The starting design is an antibody Fv against acylphosphatase from Caldanaerobacter subterraneus subsp. tengcongensis, sitting mainly on the target's strands and neighbouring loops. Nothing here is assayed: a model predicts every structure and every effect on binding.

Target: MKKTVHLRITGHVQGVGLRYSVYQKATSLGITGYAENLYDGSVEVVAEGDEESIKELIHFIKTGLRWARVDNVEERWLEYKGQYKDFRIY

Starting design: VH: EVQLVQSGAEVKKPGASVKVSCKASGYDFLAHRIHWVRQAPGQGLEWIGGIIPIFRTAYYRRKFQGRVTMTADTSTSTVYMELSSLRSEDTAVYYCARDGLDGGYYPNVMSYWGQGTLVTVSS VL: DVQVTQSPSSLSASVGDRVTITCRSSQSAQNLQGINLLSWYLHKPGKAPQLLIYDASDRASGVPDRFSGSGSGTDFTLTISSLQPEDFATYYCLQRLNSPDTFGQGTKVEIK

In silico complex, binder last:
């Protein structure tokens, strides 16, 4: 089942390669969307794709990033929108 | 179909606050950010900040930090911008804008705009 | 913070003229994927701004073919190949990478 999720990632998450790592992982899972640094030091990720692939991406964000300290991942799930053609970094 | 309808013009005295509303329709309110941009007389466009309605997270240009508050009411699909401690140089037309495009919705553009709200600050 | 400078600040032109406006950013607008995060807007008095170009060179829906964008990195150009009466406006570039959204100061295009 396809879904769209919005993630707000807090911790030491900017300037540590997190967005690029998320982009690589998302692409390998067939997930589209984006990752963006926010001005409060957090990172927003929007991900569209297969629900199980998105869950795998979230798990990767929480546990698989060597250079980031991820303190919290706030998740907001929505019905699939089909809005994104690829995965972009902002 | 996408529409952003802003509240009407305001006249304020220095030191007061103003709260401008922006009611969104024609799209999923939670799926897109709303930005605020102003233009003072004789000046260019100036980005003030934005809000992510689904997280109720707002972020502001440093110049406005401490004077601006952006909020979202998901039940009415409305965002608000409140600017406090008003000065004469805050006289401007204030616009809200939805980010993204239809069919490739990336947050690096402002594709739909409200009609603007004139805020006049005078003694 | 990023500085975004347009040239010229204003110009006068006749209907049918080719108009060129430049935008220079103090920091590169190109992300790690090679995408240039620069857009162009048109703004007329009494109206809301209108998106013309995104990703440096892609026209927004409904924007006439006479508008084109080019450039990469720090230097970008908006070209109007044959100016029309409705193209009187102030044009703004907007840069969005590694800093808050930053508009150029604007380029006012006036008819001779």
């Amino acid at each position: 089942m396809k879904k769209t999720v919005h993630l707000r990632i807090t911790g030491h998450v900017q300037g540590v390669g997190l967005r690029y790592s998320v982009y690589q992982k998302a692409t390998s899972l067939g997930i589209t969307g984006y990752a963006e640094n926010l001005y409060d030091g957090s990172v927003e990720v929007v991900a569209e794709g297969d629900e199980e692939s998105i869950k795998e991406l979230i798990h990767f964000i929480k546990t698989g990033l060597r250079w980031a300290r991820v303190d919290n991942v706030e998740e907001r799930w929505l019905e699939y929108k089909g809005q994104y053609k690829d995965f972009r970094i902002y | 179909e996408v529409q952003l309808v802003q509240s009407g013009a305001e006249v304020k005295k220095p030191g007061a606050s103003v709260k401008v509303s922006c009611k969104a329709s024609g799209y999923d309110f939670l799926a897109h950010r709303i930005h605020w941009v102003r233009q003072a007389p004789g000046q260019g466009l100036e980005w003030i900040g934005g809000i992510i309605p689904i997280f109720r997270t707002a972020y502001y240009r440093r110049k406005f930090q401490g004077r601006v508050t952006m909020t979202a009411d998901t039940s009415t699909s409305t965002v608000y911008m409140e600017l406090s401690s008003l000065r004469s140089e805050d006289t401007a037309v204030y616009y809200c804008a939805r980010d993204g495009l239809d069919g490739g919705y990336y947050p690096n553009v402002m594709s739909y705009w409200g009609q603007g709200t004139l805020v006049t600050v005078s003694s | 913070d990023v500085q975004v400078t347009q040239s010229p600040s204003s110009l006068s032109a006749s209907v049918g003229d080719r108009v060129t406006i430049t935008c220079r950013s103090s920091q590169s607008a190109q992300n790690l994927q090679g995408i240039n995060l620069l857009s162009w807007y048109l703004h007329k008095p009494g109206k809301a701004p209108q998106l013309l170009i995104y990703d440096a060179s892609d026209r927004a829906s409904g924007v006439p073919d006479r508008f084109s964008g080019s450039g990469s990195g720090t230097d970008f150009t908006l070209t109007i190949s044959s100016l029309q009466p409705e193209d009187f406006a102030t044009y703004y570039c907007l840069q969005r990478l590694n800093s808050p959204d930053t508009f150029g100061q604007g380029t006012k295009v006036e008819i001779k």

Heavy and light chain residues carry H: and L:, target residues have no prefix, and numbering is sequential along each chain. H:Phe55 lies across His6, Leu7, Arg8, Glu74 and Arg76, while H:Arg33 pairs with Glu36 and Glu44. CDR-H3 and CDR-L1 share the stretch from Gln83 to Tyr90.

## Step 1

Problem: What follows from H:aspartate 28 to tryptophan, H:phenylalanine 55 to histidine and H:glycine 103 to glutamine?

Solution: The predicted effect is negative. H:Trp28 reaches Leu78 but forfeits the Lys81 salt bridge, and the smaller, more polar H:His55 loses Glu74 and Arg76. Either loss may contribute.

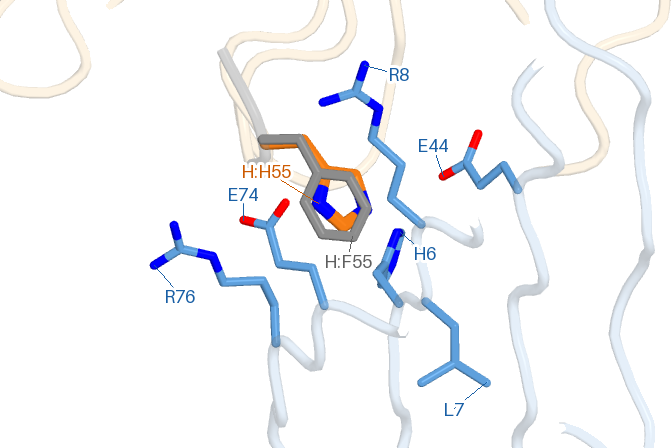
H:phenylalanine 55 to histidine near His6, Arg8 and Arg76, with the old side chain gray, the new orange and the target blue. In every panel, a dashed line is a polar contact in that particular model; the text counts only contacts that most of the models share.

## Step 2

Problem: How do H:phenylalanine 55 to arginine and L:glutamine 33 to isoleucine fare?

Solution: They come out far behind in the prediction. H:Arg55 pairs with Glu74, but leaves His6, Leu7 and Arg8 and may be repelled by Arg76. The nonpolar L:Ile33 cannot keep glutamine's hydrogen bonds to the Phe87 and Ile89 backbone.

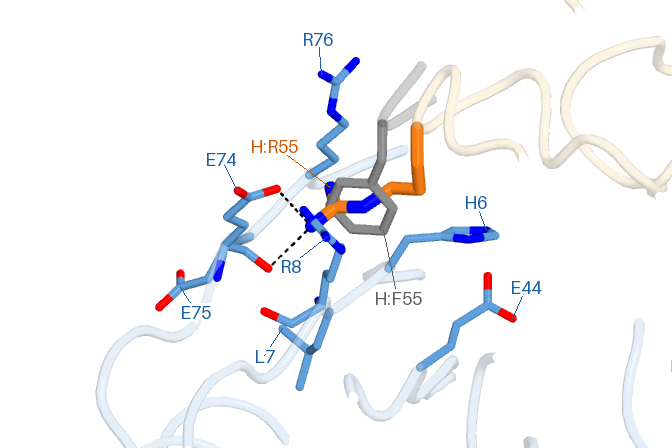
H:phenylalanine 55 to arginine, with Arg8, Glu74 and Arg76.

## Step 3

Problem: What about L:glutamine 33 to tryptophan with L:arginine 96 to histidine?

Solution: The prediction is about level. L:Trp33 gives up the backbone hydrogen bonds, and L:His96 the Glu36 salt bridge. The large ring's new contact with Arg19 and Tyr20 may compensate.

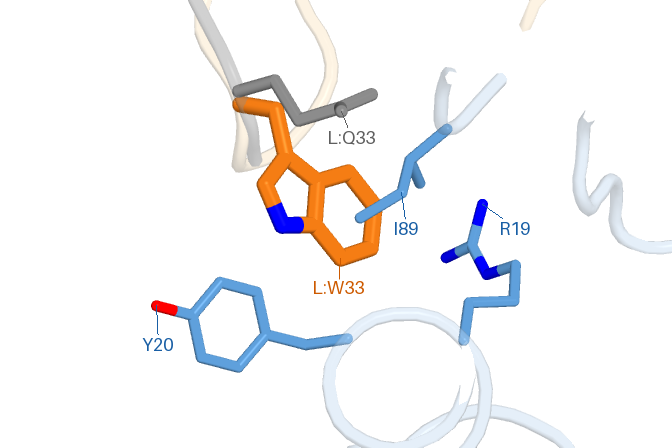
L:glutamine 33 to tryptophan near Arg19, Tyr20 and Ile89, with the old binder overlaid on the new pose.

## Step 4

Problem: What comes of H:arginine 33 to asparagine, H:isoleucine 54 to glutamate, H:asparagine 108 to leucine and L:aspartate 101 to leucine?

Solution: The design underperforms badly in silico. It cannot be placed reliably on the target, so its contacts are unknown. Plausible causes are removing the charge that pairs with Glu36 and Glu44, and putting an acid where isoleucine meets Leu78.

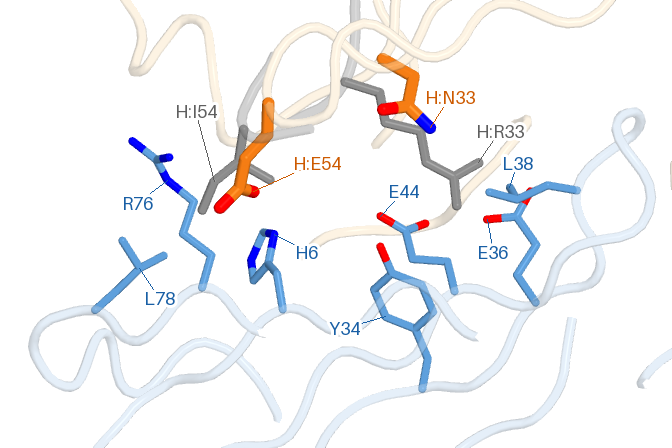
H:isoleucine 54 to glutamate and H:arginine 33 to asparagine, with Glu36, Glu44, Arg76 and Leu78.

## Step 5

Problem: What do H:leucine 30 to tyrosine and H:tyrosine 105 to phenylalanine do?

Solution: The pair comes out behind in the prediction. H:Tyr30, like leucine, only grazes His6. H:Phe105 still lies against Gln83 and Tyr84, but its backbone no longer hydrogen-bonds to them, which may reflect a shifted loop.

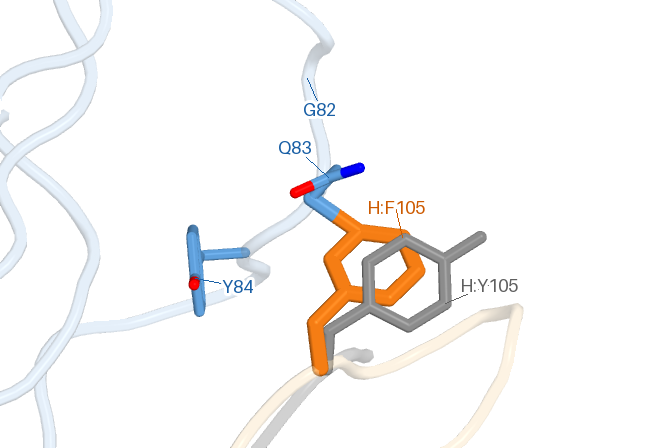
H:tyrosine 105 to phenylalanine, with Gly82, Gln83 and Tyr84.

## Step 6

Problem: How does the design respond to H:histidine 32 to threonine and L:serine 99 to threonine?

Solution: The predicted effect is positive, and this design becomes the parent for the next step. H:Thr32 drops a faint contact with Gln83, while L:Thr99, one methyl group larger than serine, settles against Tyr39. Neither substitution can be credited alone.

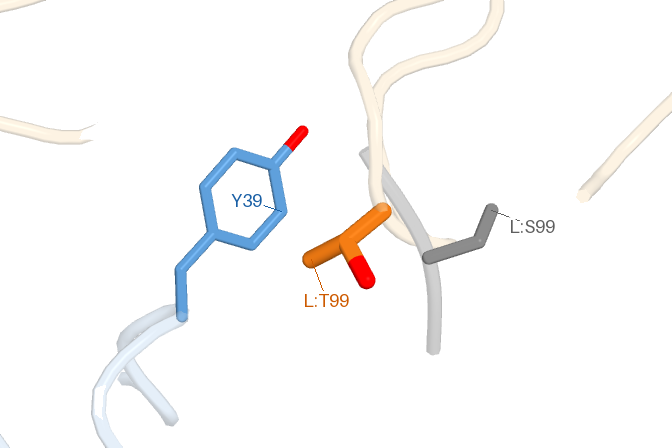
L:serine 99 to threonine beside Tyr39.

## Step 7

Problem: What happens with H:threonine 57 to tyrosine, H:leucine 101 to alanine and L:proline 100 to isoleucine?

Solution: The design outperforms the parent in silico, and all three substitutions carry forward. Where threonine hardly reaches the target, H:Tyr57 rests against Arg8, Leu38 and Asp40, hydrogen-bonding to Asp40 and the backbone of Tyr39 and Asp40. H:Ala101 meets Gln83. These gains plausibly outweigh the Tyr39 contacts lost at L:Ile100 and H:Tyr59.

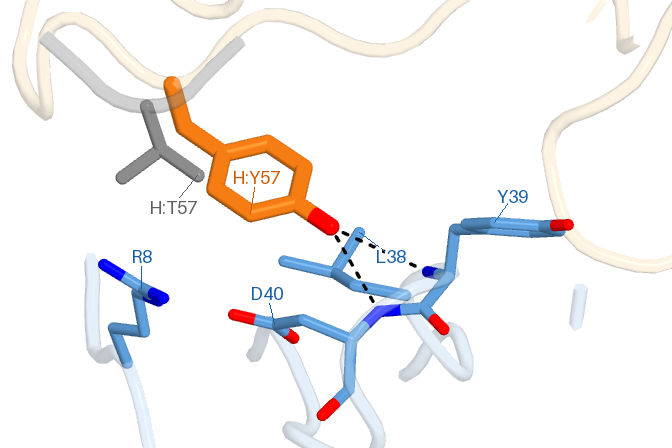
H:threonine 57 to tyrosine, with Arg8, Leu38, Tyr39 and Asp40.

## Step 8

Problem: What about H:threonine 32 to histidine, H:proline 107 to alanine, H:asparagine 108 to leucine and L:threonine 99 to glycine?

Solution: The predicted effect is neutral, so the parent stays. H:Leu108 covers Tyr34 and Tyr90, perhaps replacing the proline's packing there. L:Gly99 loses Leu38 but keeps its backbone hydrogen bond to Glu36.

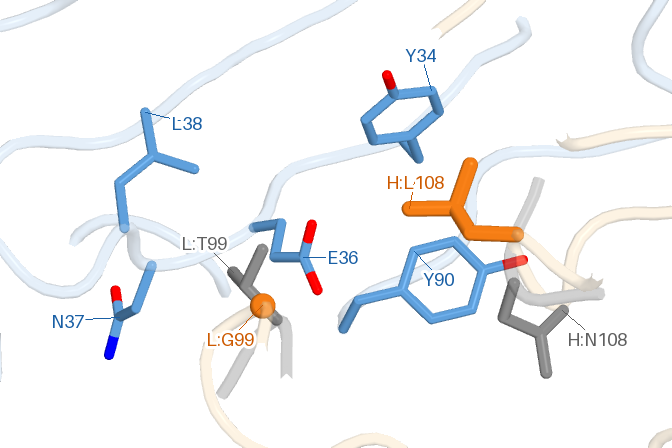
L:threonine 99 to glycine and H:asparagine 108 to leucine, with Tyr34, Glu36, Leu38 and Tyr90.

## Step 9

Problem: How do H:threonine 32 to histidine and H:glycine 103 to proline compare with the parent?

Solution: They roughly tie in silico and are not kept. H:Pro103 gains contact with Lys85, while contacts elsewhere with Leu78 and Lys81 disappear, suggesting an even trade.

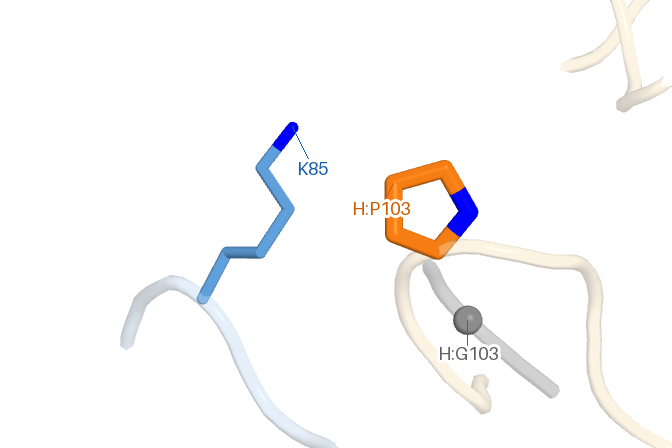
H:glycine 103 to proline beside Lys85.

## Step 10

Problem: What do H:asparagine 108 to leucine and L:threonine 99 to glycine do by themselves?

Solution: The prediction hardly moves, and the parent stands. Leucine adds Tyr34 and Glu36 to the existing Tyr90 contact. That may be offset as L:Gly99 leaves Leu38 and H:Tyr57 loses its hydrogen bonds to the target backbone.

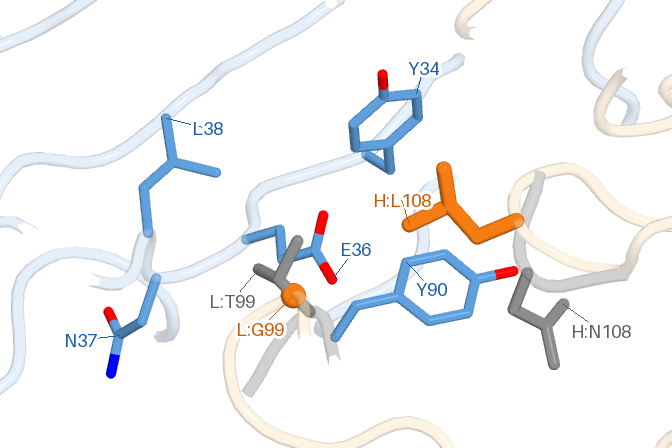
H:asparagine 108 to leucine and L:threonine 99 to glycine near Tyr34, Glu36, Leu38 and Tyr90.

## Step 11

Problem: What results from H:tyrosine 105 to phenylalanine with L:threonine 99 to arginine?

Solution: The design comes out about even in the prediction and is set aside. L:Arg99 exchanges a hydrogen bond for broader contact along Glu36, Leu38 and Tyr39. H:Phe105 gains the backbone bond to Gln83 that it loses in step 5, so that bond seems to depend on context.

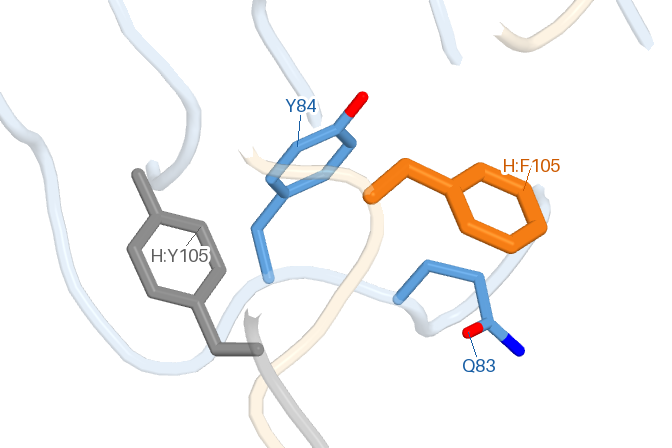
H:tyrosine 105 to phenylalanine near Gln83 and Tyr84, with the old binder overlaid on the new pose.

## Step 12

Problem: What follows from H:glycine 103 to proline, H:tyrosine 106 to proline, H:asparagine 108 to leucine and L:threonine 99 to glycine?

Solution: The result roughly matches the parent in silico without replacing it. Both prolines merely brush the target, at positions with no lasting contact in the parent. Again H:Leu108 gains Tyr34 while L:Gly99 loses Leu38.

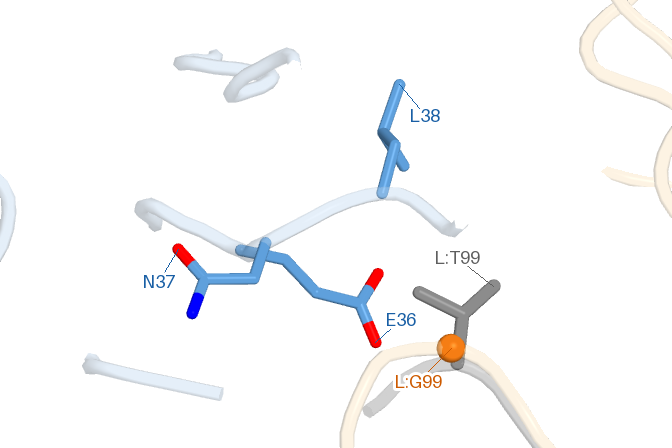
L:threonine 99 to glycine, with Glu36, Asn37 and Leu38.

## Step 13

Problem: How do H:glycine 104 to proline, H:proline 107 to glutamate and L:threonine 99 to glycine fare?

Solution: The predicted effect is negligible, leaving the parent in place. H:Glu107 trades packing against Tyr34 and Tyr90 for a salt bridge with Arg88. L:Gly99 loosens from Glu36 and Leu38, but H:Tyr106 picks up Gln83 and Tyr84, possibly balancing the loss.

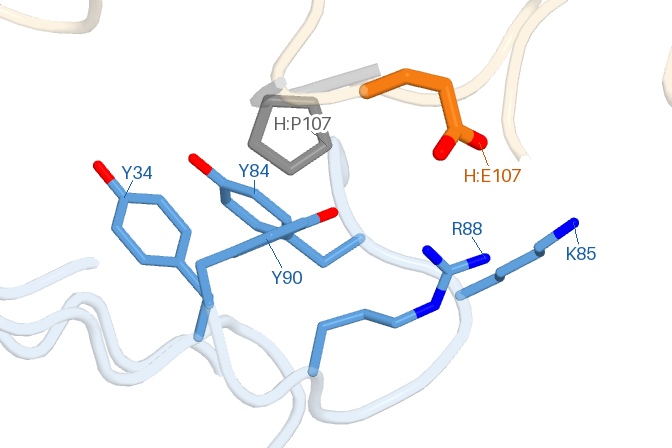
H:proline 107 to glutamate, with Tyr34, Arg88 and Tyr90.

## Step 14

Problem: What comes of H:threonine 32 to histidine, H:tyrosine 105 to arginine, H:tyrosine 106 to proline and H:asparagine 108 to leucine?

Solution: The design comes out slightly ahead in the prediction and becomes the parent. H:His32 hydrogen-bonds to Gln83, H:Pro106 meets Arg88, and H:Leu108 spans Tyr34 and Tyr90. Together these may just outweigh the Tyr84 and Lys85 contacts that H:Arg105 gives up.

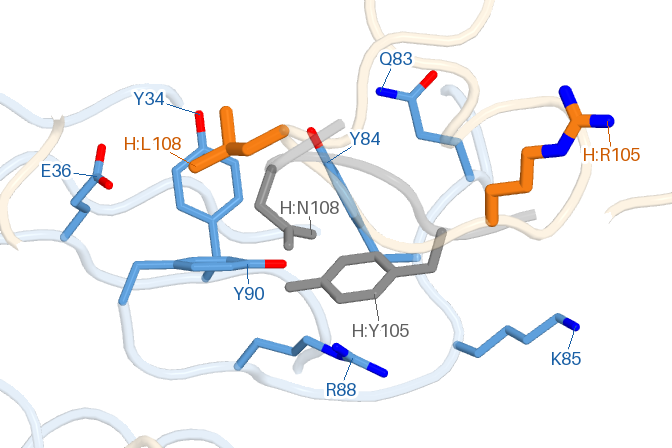
H:tyrosine 105 to arginine and H:asparagine 108 to leucine, with Tyr34, Tyr84, Lys85 and Tyr90.

## What this target wants

The step 14 design is the best overall, far ahead of the start in the prediction and with a confidently modelled interface. It carries H:Tyr57, H:Ala101, H:Arg105, H:Pro106, H:Leu108, L:Thr99 and L:Ile100, with H:His32 restored.

Final design: VH: EVQLVQSGAEVKKPGASVKVSCKASGYDFLAHRIHWVRQAPGQGLEWIGGIIPIFRYAYYRRKFQGRVTMTADTSTSTVYMELSSLRSEDTAVYYCARDGADGGRPPLVMSYWGQGTLVTVSS VL: DVQVTQSPSSLSASVGDRVTITCRSSQSAQNLQGINLLSWYLHKPGKAPQLLIYDASDRASGVPDRFSGSGSGTDFTLTISSLQPEDFATYYCLQRLNTIDTFGQGTKVEIK

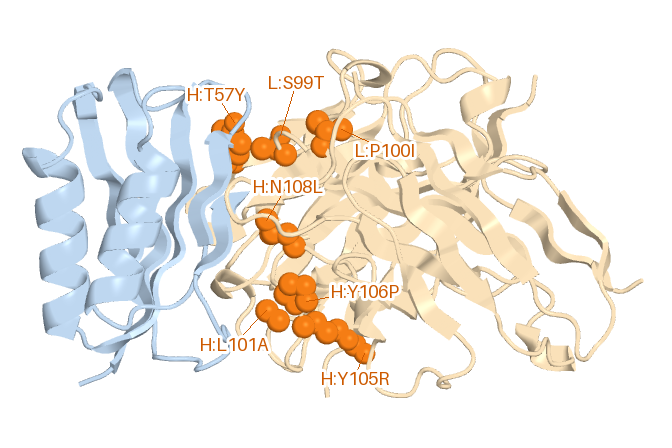
The final complex, with the target pale blue, the binder pale orange and side chains that differ from the start as orange spheres.

The predictions favor hydrophobic and aromatic side chains across the target's strands: H:Ile54, H:Phe55 and H:Tyr57, whose hydroxyl also suits Asp40. They favor a positive H:Arg33 facing Glu36 and Glu44. The best design also sets nonpolar H:Pro107 and H:Leu108 against Tyr34 and Tyr90, and L:Gln33 hydrogen-bonding to the Phe87 and Ile89 backbone. Much of CDR-H3 tolerates change, as does L:Thr99 in the later parent.

The predictions disfavor designs with histidine or arginine replacing H:Phe55, or an acid replacing H:Ile54 together with loss of H:Arg33. Because every step combines substitutions, these preferences for individual positions remain inferences.